Target, an anti-sigma factor antagonist from Actinomadura: MRTLPGRDRPGQRRPRGRGEERMTVWRTTGDEDGLEPGDRVSPGRGPRYDVVELDTPLLRVVATATAPRLLMSGEVDVSNAREVTRALGAARDRAPGDVHVDLAAVEFVDVAGLRAFTLAACGLHEGDRPLVLHAVAPHIERLFELIGWCAAPGLEIHCRPAGR

Starting minibinder, 85 residues: SKKERLRRLAERILRKIKENYEKYKELRKKIKNEAVDEALEVLEKAEEAVKEEIESGDFDEKFLKLLARNLEQLIILMEKIIASQ

A model of the two together, with the target as the first chain:
Amino acid sequence: MRTLPGRDRPGQRRPRGRGEERMTVWRTTGDEDGLEPGDRVSPGRGPRYDVVELDTPLLRVVATATAPRLLMSGEVDVSNAREVTRALGAARDRAPGDVHVDLAAVEFVDVAGLRAFTLAACGLHEGDRPLVLHAVAPHIERLFELIGWCAAPGLEIHCRPAGR
Amino acid sequence: SKKERLRRLAERILRKIKENYEKYKELRKKIKNEAVDEALEVLEKAEEAVKEEIESGDFDEKFLKLLARNLEQLIILMEKIIASQ
């Protein structure tokens, strides 16, 4: 068994209860009402990414100190795949629970980057902890499907909404 | 037009896929390496995906660009394997 079924295009007129429920989609809807230019004391309702694992012109990887969550911005490729692997391991070691990665700001991944995610998922699978990739761009998901996930038990992928 | 540029990109990608597919089929006869088998499988799937876009005329620019960059990385990997023989 080597591949998942292909993805059908969205656009079915009866979606299956994903996606929308009450404000789980965090788009810009004026939720910044009252924000003053000189007031940077935000309530901090979202994750605090206090740990900087990598900060280069190509890729920034930050993580939370108290939960196994990461945010990546830029491009994940052979030049930084080892650091990505290390960052995922560090997040695993800092806190229990599933490891979550926000990829909303990642528009490019090469095969080395894919391997870094699959290797981390395999390591986490030994502890019954999935690696969960969030907001994966449709074109990157398409590449993941093309390459195959035959060696990546414990990897979960959640694609971005189709709106660009 | 943008559609004409994307069609030309897709056709260039397809040619490169076909050329390297034949090259790596011959390489597989000479060496036993899982990376070569994986490369052939990826190229076969990529060919199908690119052909479908050319036939439909519905081009996914981000995917085509991602695929083109990844194809270049795949070629570099195969050249390293060839040189290590």

The site combines a hydrophobic patch (target Phe108, Ile140, Leu143, Leu146 and Ile147) with charged neighbours, Glu75 and Arg142. The binder meets it mainly through its second and third helices. All structures and binding effects here are computed, with none measured in the laboratory. Each trial is compared with the current lead, initially the starting design.

Is predicted binding hurt by valine in place of binder Leu66 together with glutamine in place of Arg69? Yes, severely. Leucine touches target Phe108, His139, Ile140 and Leu143, while the shorter valine misses Ile140. Glutamine stays against Phe108 but loses arginine's salt bridge to target Glu75. Either loss could contribute.

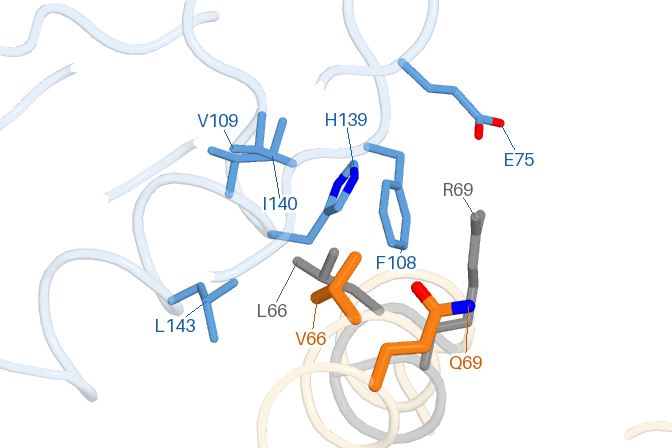
Valine and glutamine in place of binder Leu66 and Arg69, with old side chains gray, new ones orange and target residues, including Glu75, Phe108 and Ile140, blue. Only one of the repeated predictions is pictured each time, with dashes for its possible hydrogen bonds; the description keeps to bonds found in a majority of the models.

With serine in place of Phe63, is the binder predicted to be at least as good as the current lead? No, it falls far short. The phenylalanine ring rests against target His139 and Arg142, a surface that small, polar serine probably cannot cover. The variant has no reliable modelled placement to confirm this.

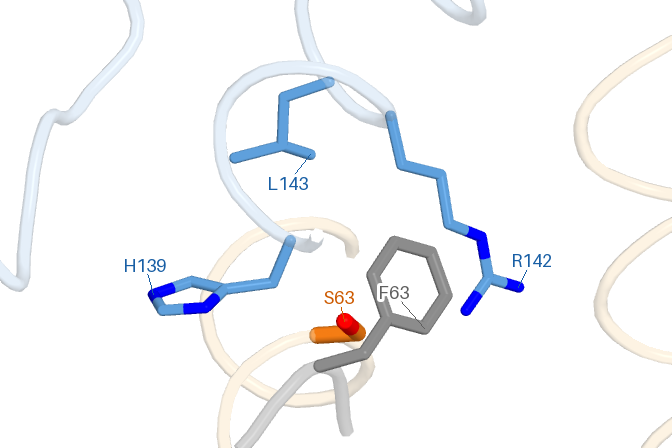
Serine in place of binder Phe63, with target His139, Arg142 and Leu143.

Does isoleucine in place of binder Arg69 make modelled binding tighter or looser? Much looser. Isoleucine keeps the contact with target Phe108 but has no charge to pair with Glu75, a likely cause. Elsewhere, binder Phe63 gains contact with target Leu146, while binder Asn70 loses its hydrogen bond to the backbone of target Val109.

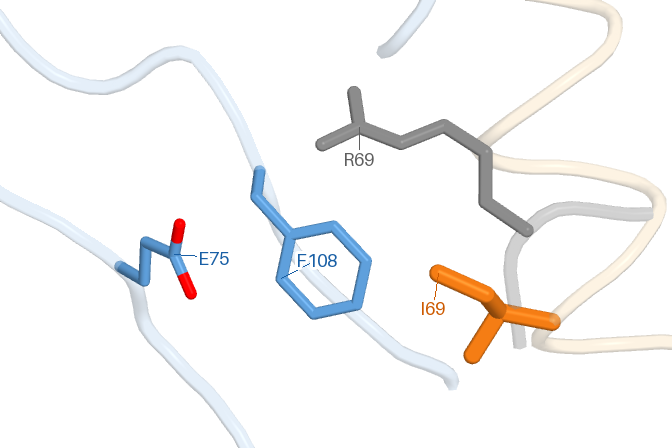
Isoleucine in place of binder Arg69, with target Glu75 and Phe108.

Consider alanine in place of binder Val42 plus arginine in place of Ala49: does predicted binding drop? Yes, steeply. Val42 lies against target Ile147, and Ala49 just grazes target Arg142. The substitutions may remove hydrophobic contact and bring two positive charges together, but the variant's placement is too uncertain to tell.

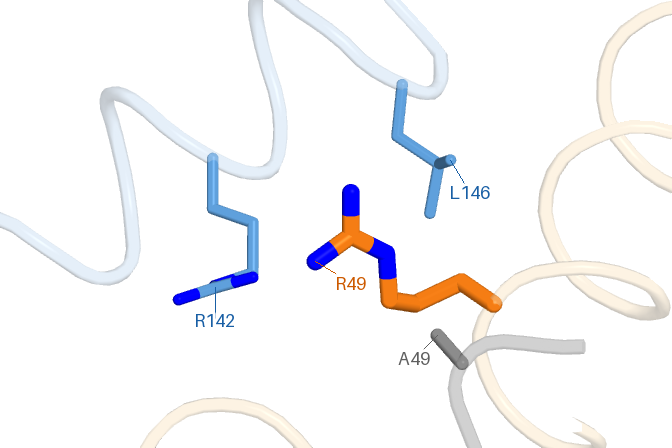
Arginine in place of binder Ala49, with target Arg142 and Leu146.

Does arginine in place of binder Asn70 raise, lower or preserve computed binding? It lowers it greatly. Asparagine hydrogen-bonds to the backbone of target Val109 and Val111 and touches Asp110. Arginine may be too long to fit against this loop, though its own contacts cannot be assigned with confidence.

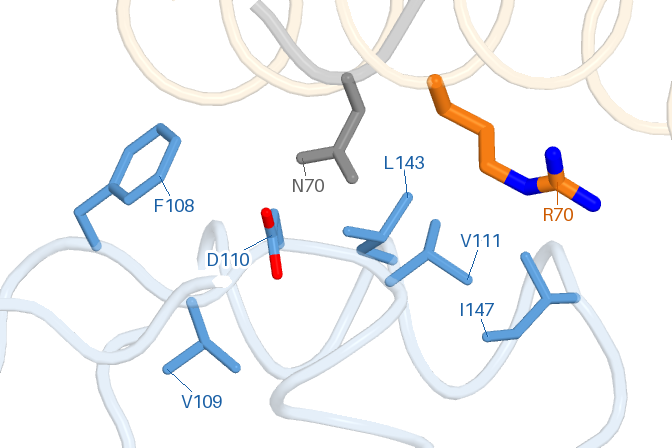
Arginine in place of binder Asn70, with target residues including Val109, Asp110 and Val111.

Does the binder gain or lose predicted affinity with phenylalanine in place of Arg69? It loses a great deal. The ring touches target Phe108 and Asp110, but the salt bridge to Glu75 is gone. Binder Asn70 gains packing against target Val111 and loses its bond to Val109. The added packing apparently cannot replace the charge pair.

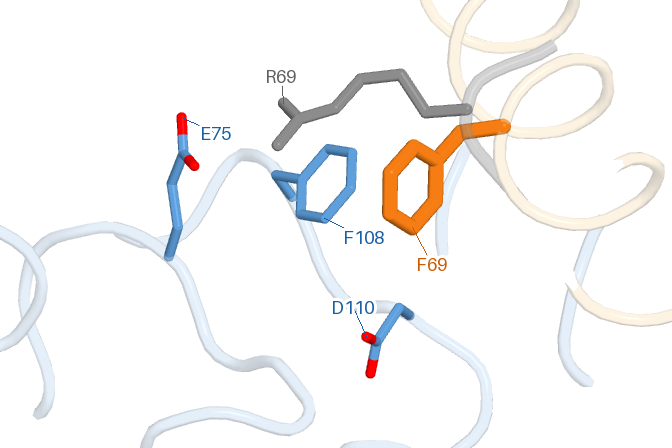
Phenylalanine in place of binder Arg69, with target Glu75, Phe108 and Asp110.

Would glutamine in place of binder Ala49, with valine in place of Leu66, be expected to hurt binding? Yes, predicted binding suffers. Glutamine turns a glancing contact with target Arg142 into a hydrogen bond, while valine again fails to reach target Ile140. The lost packing may outweigh the new bond, although neither substitution is tested alone.

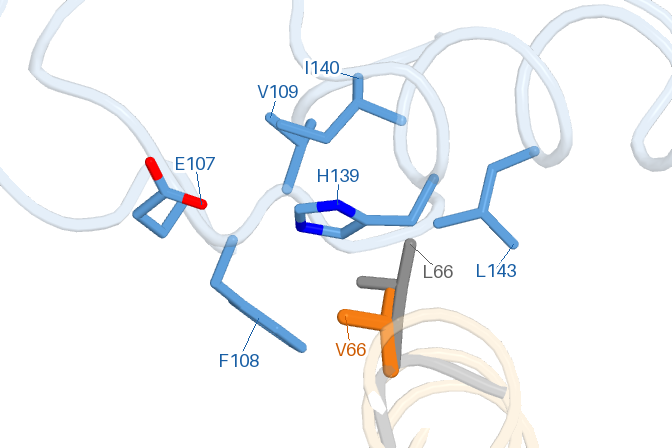
Valine in place of binder Leu66, with target residues including Phe108, His139, Ile140 and Leu143.

Can a binder with methionine in place of Ala46 and leucine in place of Arg69 match the current lead's predicted affinity? No, it misses by a wide margin. Methionine, like alanine, only brushes target Leu146, and leucine holds neither Glu75 nor Phe108 of the target. The binder shifts: its Gln73 hydrogen-bonds to target Asp110, and its Asn70 settles against target Val111 while releasing Val109.

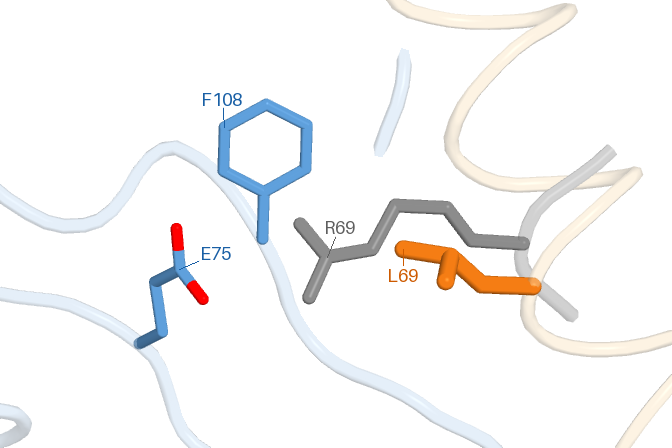
Leucine in place of binder Arg69, with target Glu75 and Phe108.

Is modelled binding tighter or looser with tyrosine in place of binder Leu66 and valine in place of Arg69? Looser. Valine retains target Phe108 but forfeits Glu75. Tyrosine keeps all of leucine's partners and adds a hydrogen bond to the backbone of target Val109. Binder Glu34, Ala49 and Phe63 also pick up target Arg115, Leu146 and Leu143, respectively. These gains may soften the cost of losing arginine.

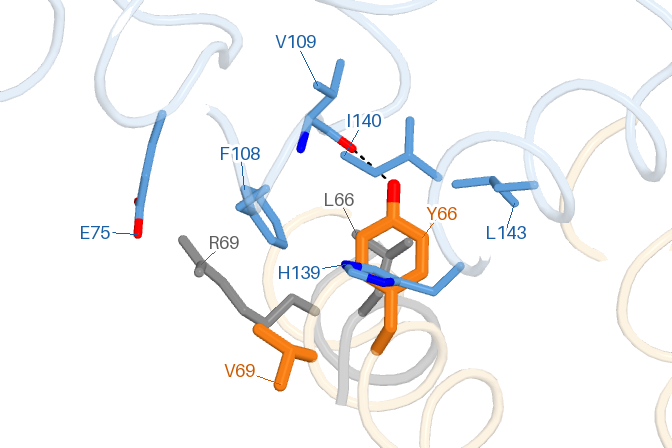
Tyrosine and valine in place of binder Leu66 and Arg69, with target residues including Glu75, Phe108 and Val109.

Take glutamine in place of binder Arg69 on its own: does computed binding fall? Yes, sharply. Glutamine touches target Phe108 but forms no salt bridge to Glu75. The binder moves, bringing its Gln73 against target Asp110 and breaking its Asn70 bond to target Val109. Polarity without charge seems insufficient, and this substitution alone could account for the first trial's result.

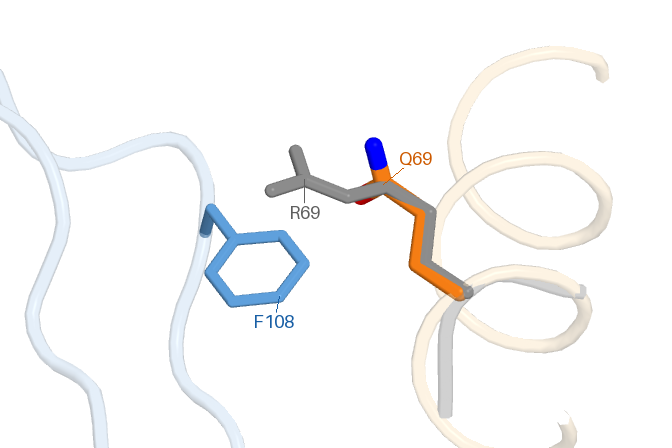
Glutamine in place of binder Arg69 beside target Phe108, with the old binder overlaid on the new pose.

Is predicted binding raised, lowered or preserved by leucine alone in place of binder Arg69? It is lowered greatly. Leucine keeps target Phe108 and loses Glu75, while binder Asn70 again trades its bond to target Val109 for packing against Val111. A large loss therefore does not require the methionine paired with this leucine earlier.

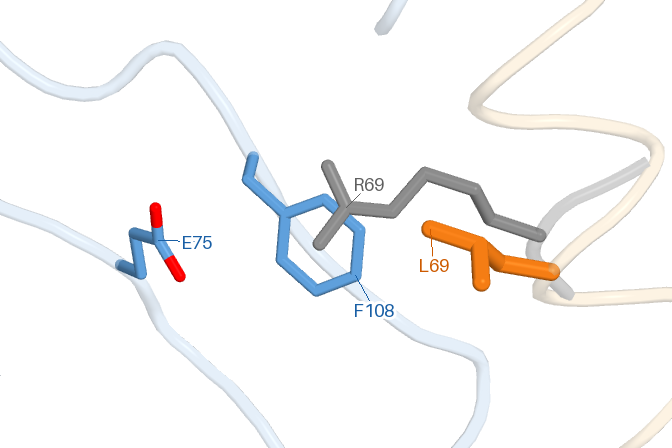
Leucine in place of binder Arg69, shown with target Glu75 and Phe108.

With glutamine in place of Ala35 and phenylalanine in place of Val42, does the binder lose or gain predicted affinity? It gains, and this variant becomes the current lead. Position 35 has no lasting target contact before or after, and phenylalanine, like valine, lies against target Ile147. The larger ring plausibly covers the hydrophobic patch better, but the two substitutions' contributions cannot be separated.

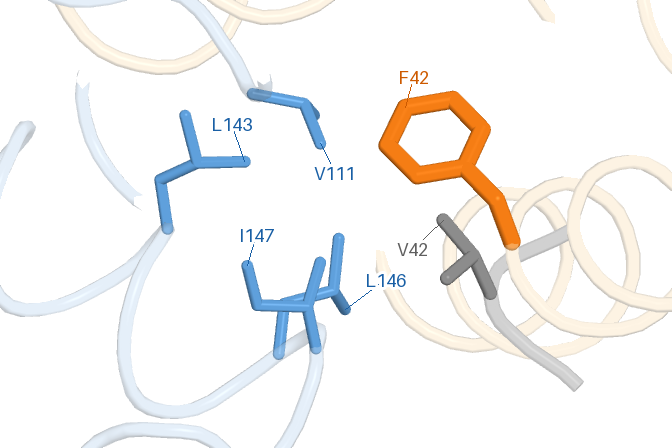
Phenylalanine in place of binder Val42, with target Val111, Leu143, Leu146 and Ile147.

Does serine in place of binder Leu66, with isoleucine in place of Asn70, harm computed binding? No, it is essentially neutral, and the current lead stays. Of leucine's partners, serine keeps only target Phe108. Isoleucine gives up the backbone hydrogen bond to target Val111 but touches Phe108, Asp110 and Leu143. Binder Phe63 gains target Leu143, while binder Phe42 leaves target Ile147. New hydrophobic contact may offset the losses.

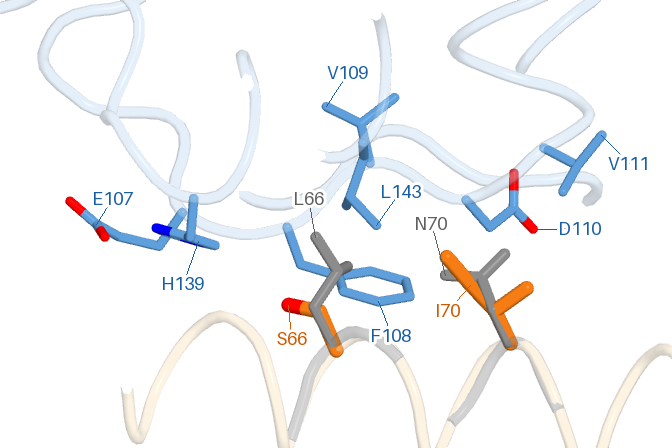
Serine and isoleucine in place of binder Leu66 and Asn70 near target Phe108, Asp110 and Leu143, with the old binder overlaid on the new pose.

Is a binder with proline in place of Ile75 expected to bind at least as well as the current lead? Yes, it is predicted to bind better, and it becomes the current lead. Neither residue has a lasting target contact. Elsewhere, binder Glu34 forms a salt bridge with target Arg115, which binder Gln35 and Glu38 now also touch, while binder Lys62 loses its salt bridge to target Glu107. Proline can bend a helix, so the benefit may be indirect.

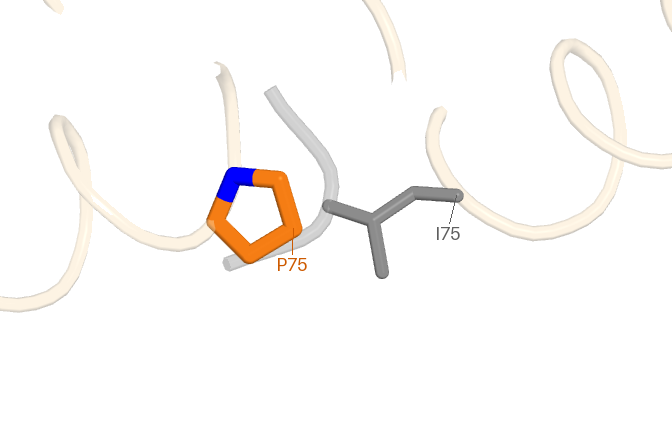
Proline in place of binder Ile75, with no target residue near enough to show.

Does methionine in place of binder Lys80 give tighter or looser predicted binding? Neither: it is about the same, and the substitution is not carried forward. Methionine stays against target Val78 without lysine's hydrogen bond to its backbone, and binder Leu77 loses touch with target Ala112. Both lost interactions appear dispensable here.

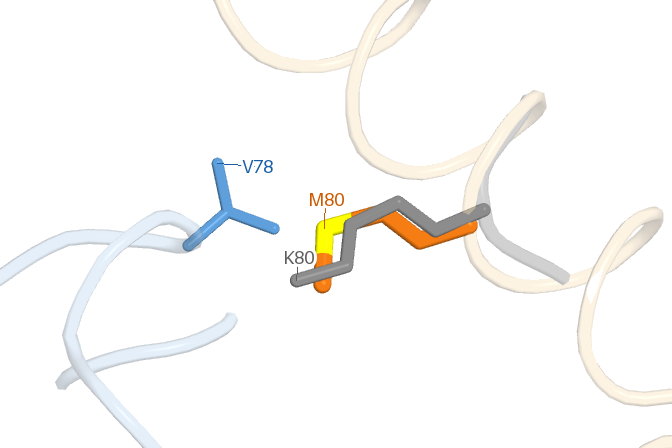
Methionine in place of binder Lys80, with target Val78.

The best design overall carries Gln35, Phe42 and Pro75 and is predicted, with a confidently modelled interface, to bind far better than the start: SKKERLRRLAERILRKIKENYEKYKELRKKIKNEQVDEALEFLEKAEEAVKEEIESGDFDEKFLKLLARNLEQLPILMEKIIASQ

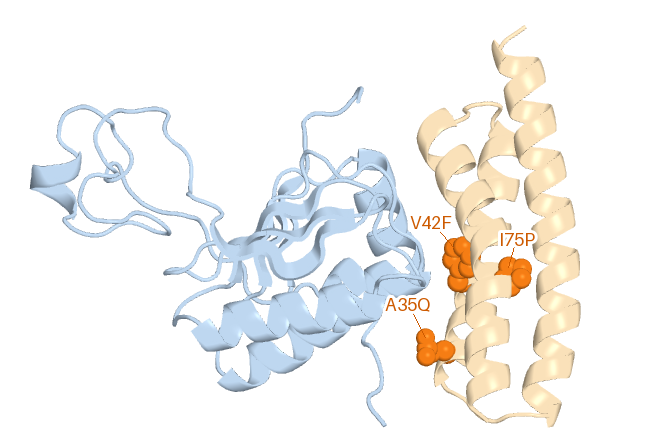
The whole final complex, with the target pale blue, the binder pale orange and the side chains that differ from the start as orange spheres.

For this target, the predictions favor large hydrophobic side chains at the centre of the interface. Binder Phe42 covers target Val111, Leu143, Leu146 and Ile147, binder Phe63 meets target Arg142 and Leu143, and binder Leu66 reaches target Phe108 and Ile140. Around these they favor complementary charges, most clearly binder Arg69 opposite target Glu75. The best design also sets binder Glu53 and Asp60 against target Arg142, and binder Glu34 and Glu38 against target Arg115, an edge that binder Pro75 may help engage from a distance.

At binder position 70, asparagine suits the target's loop backbone, although isoleucine is tolerated alongside serine at 66. The predictions argue against arginine at 70, serine at 63, the tested pairs containing valine at 66, and alanine at 42 combined with arginine at 49. Above all, they favor keeping arginine at 69, where every uncharged replacement tried comes with weaker predicted binding.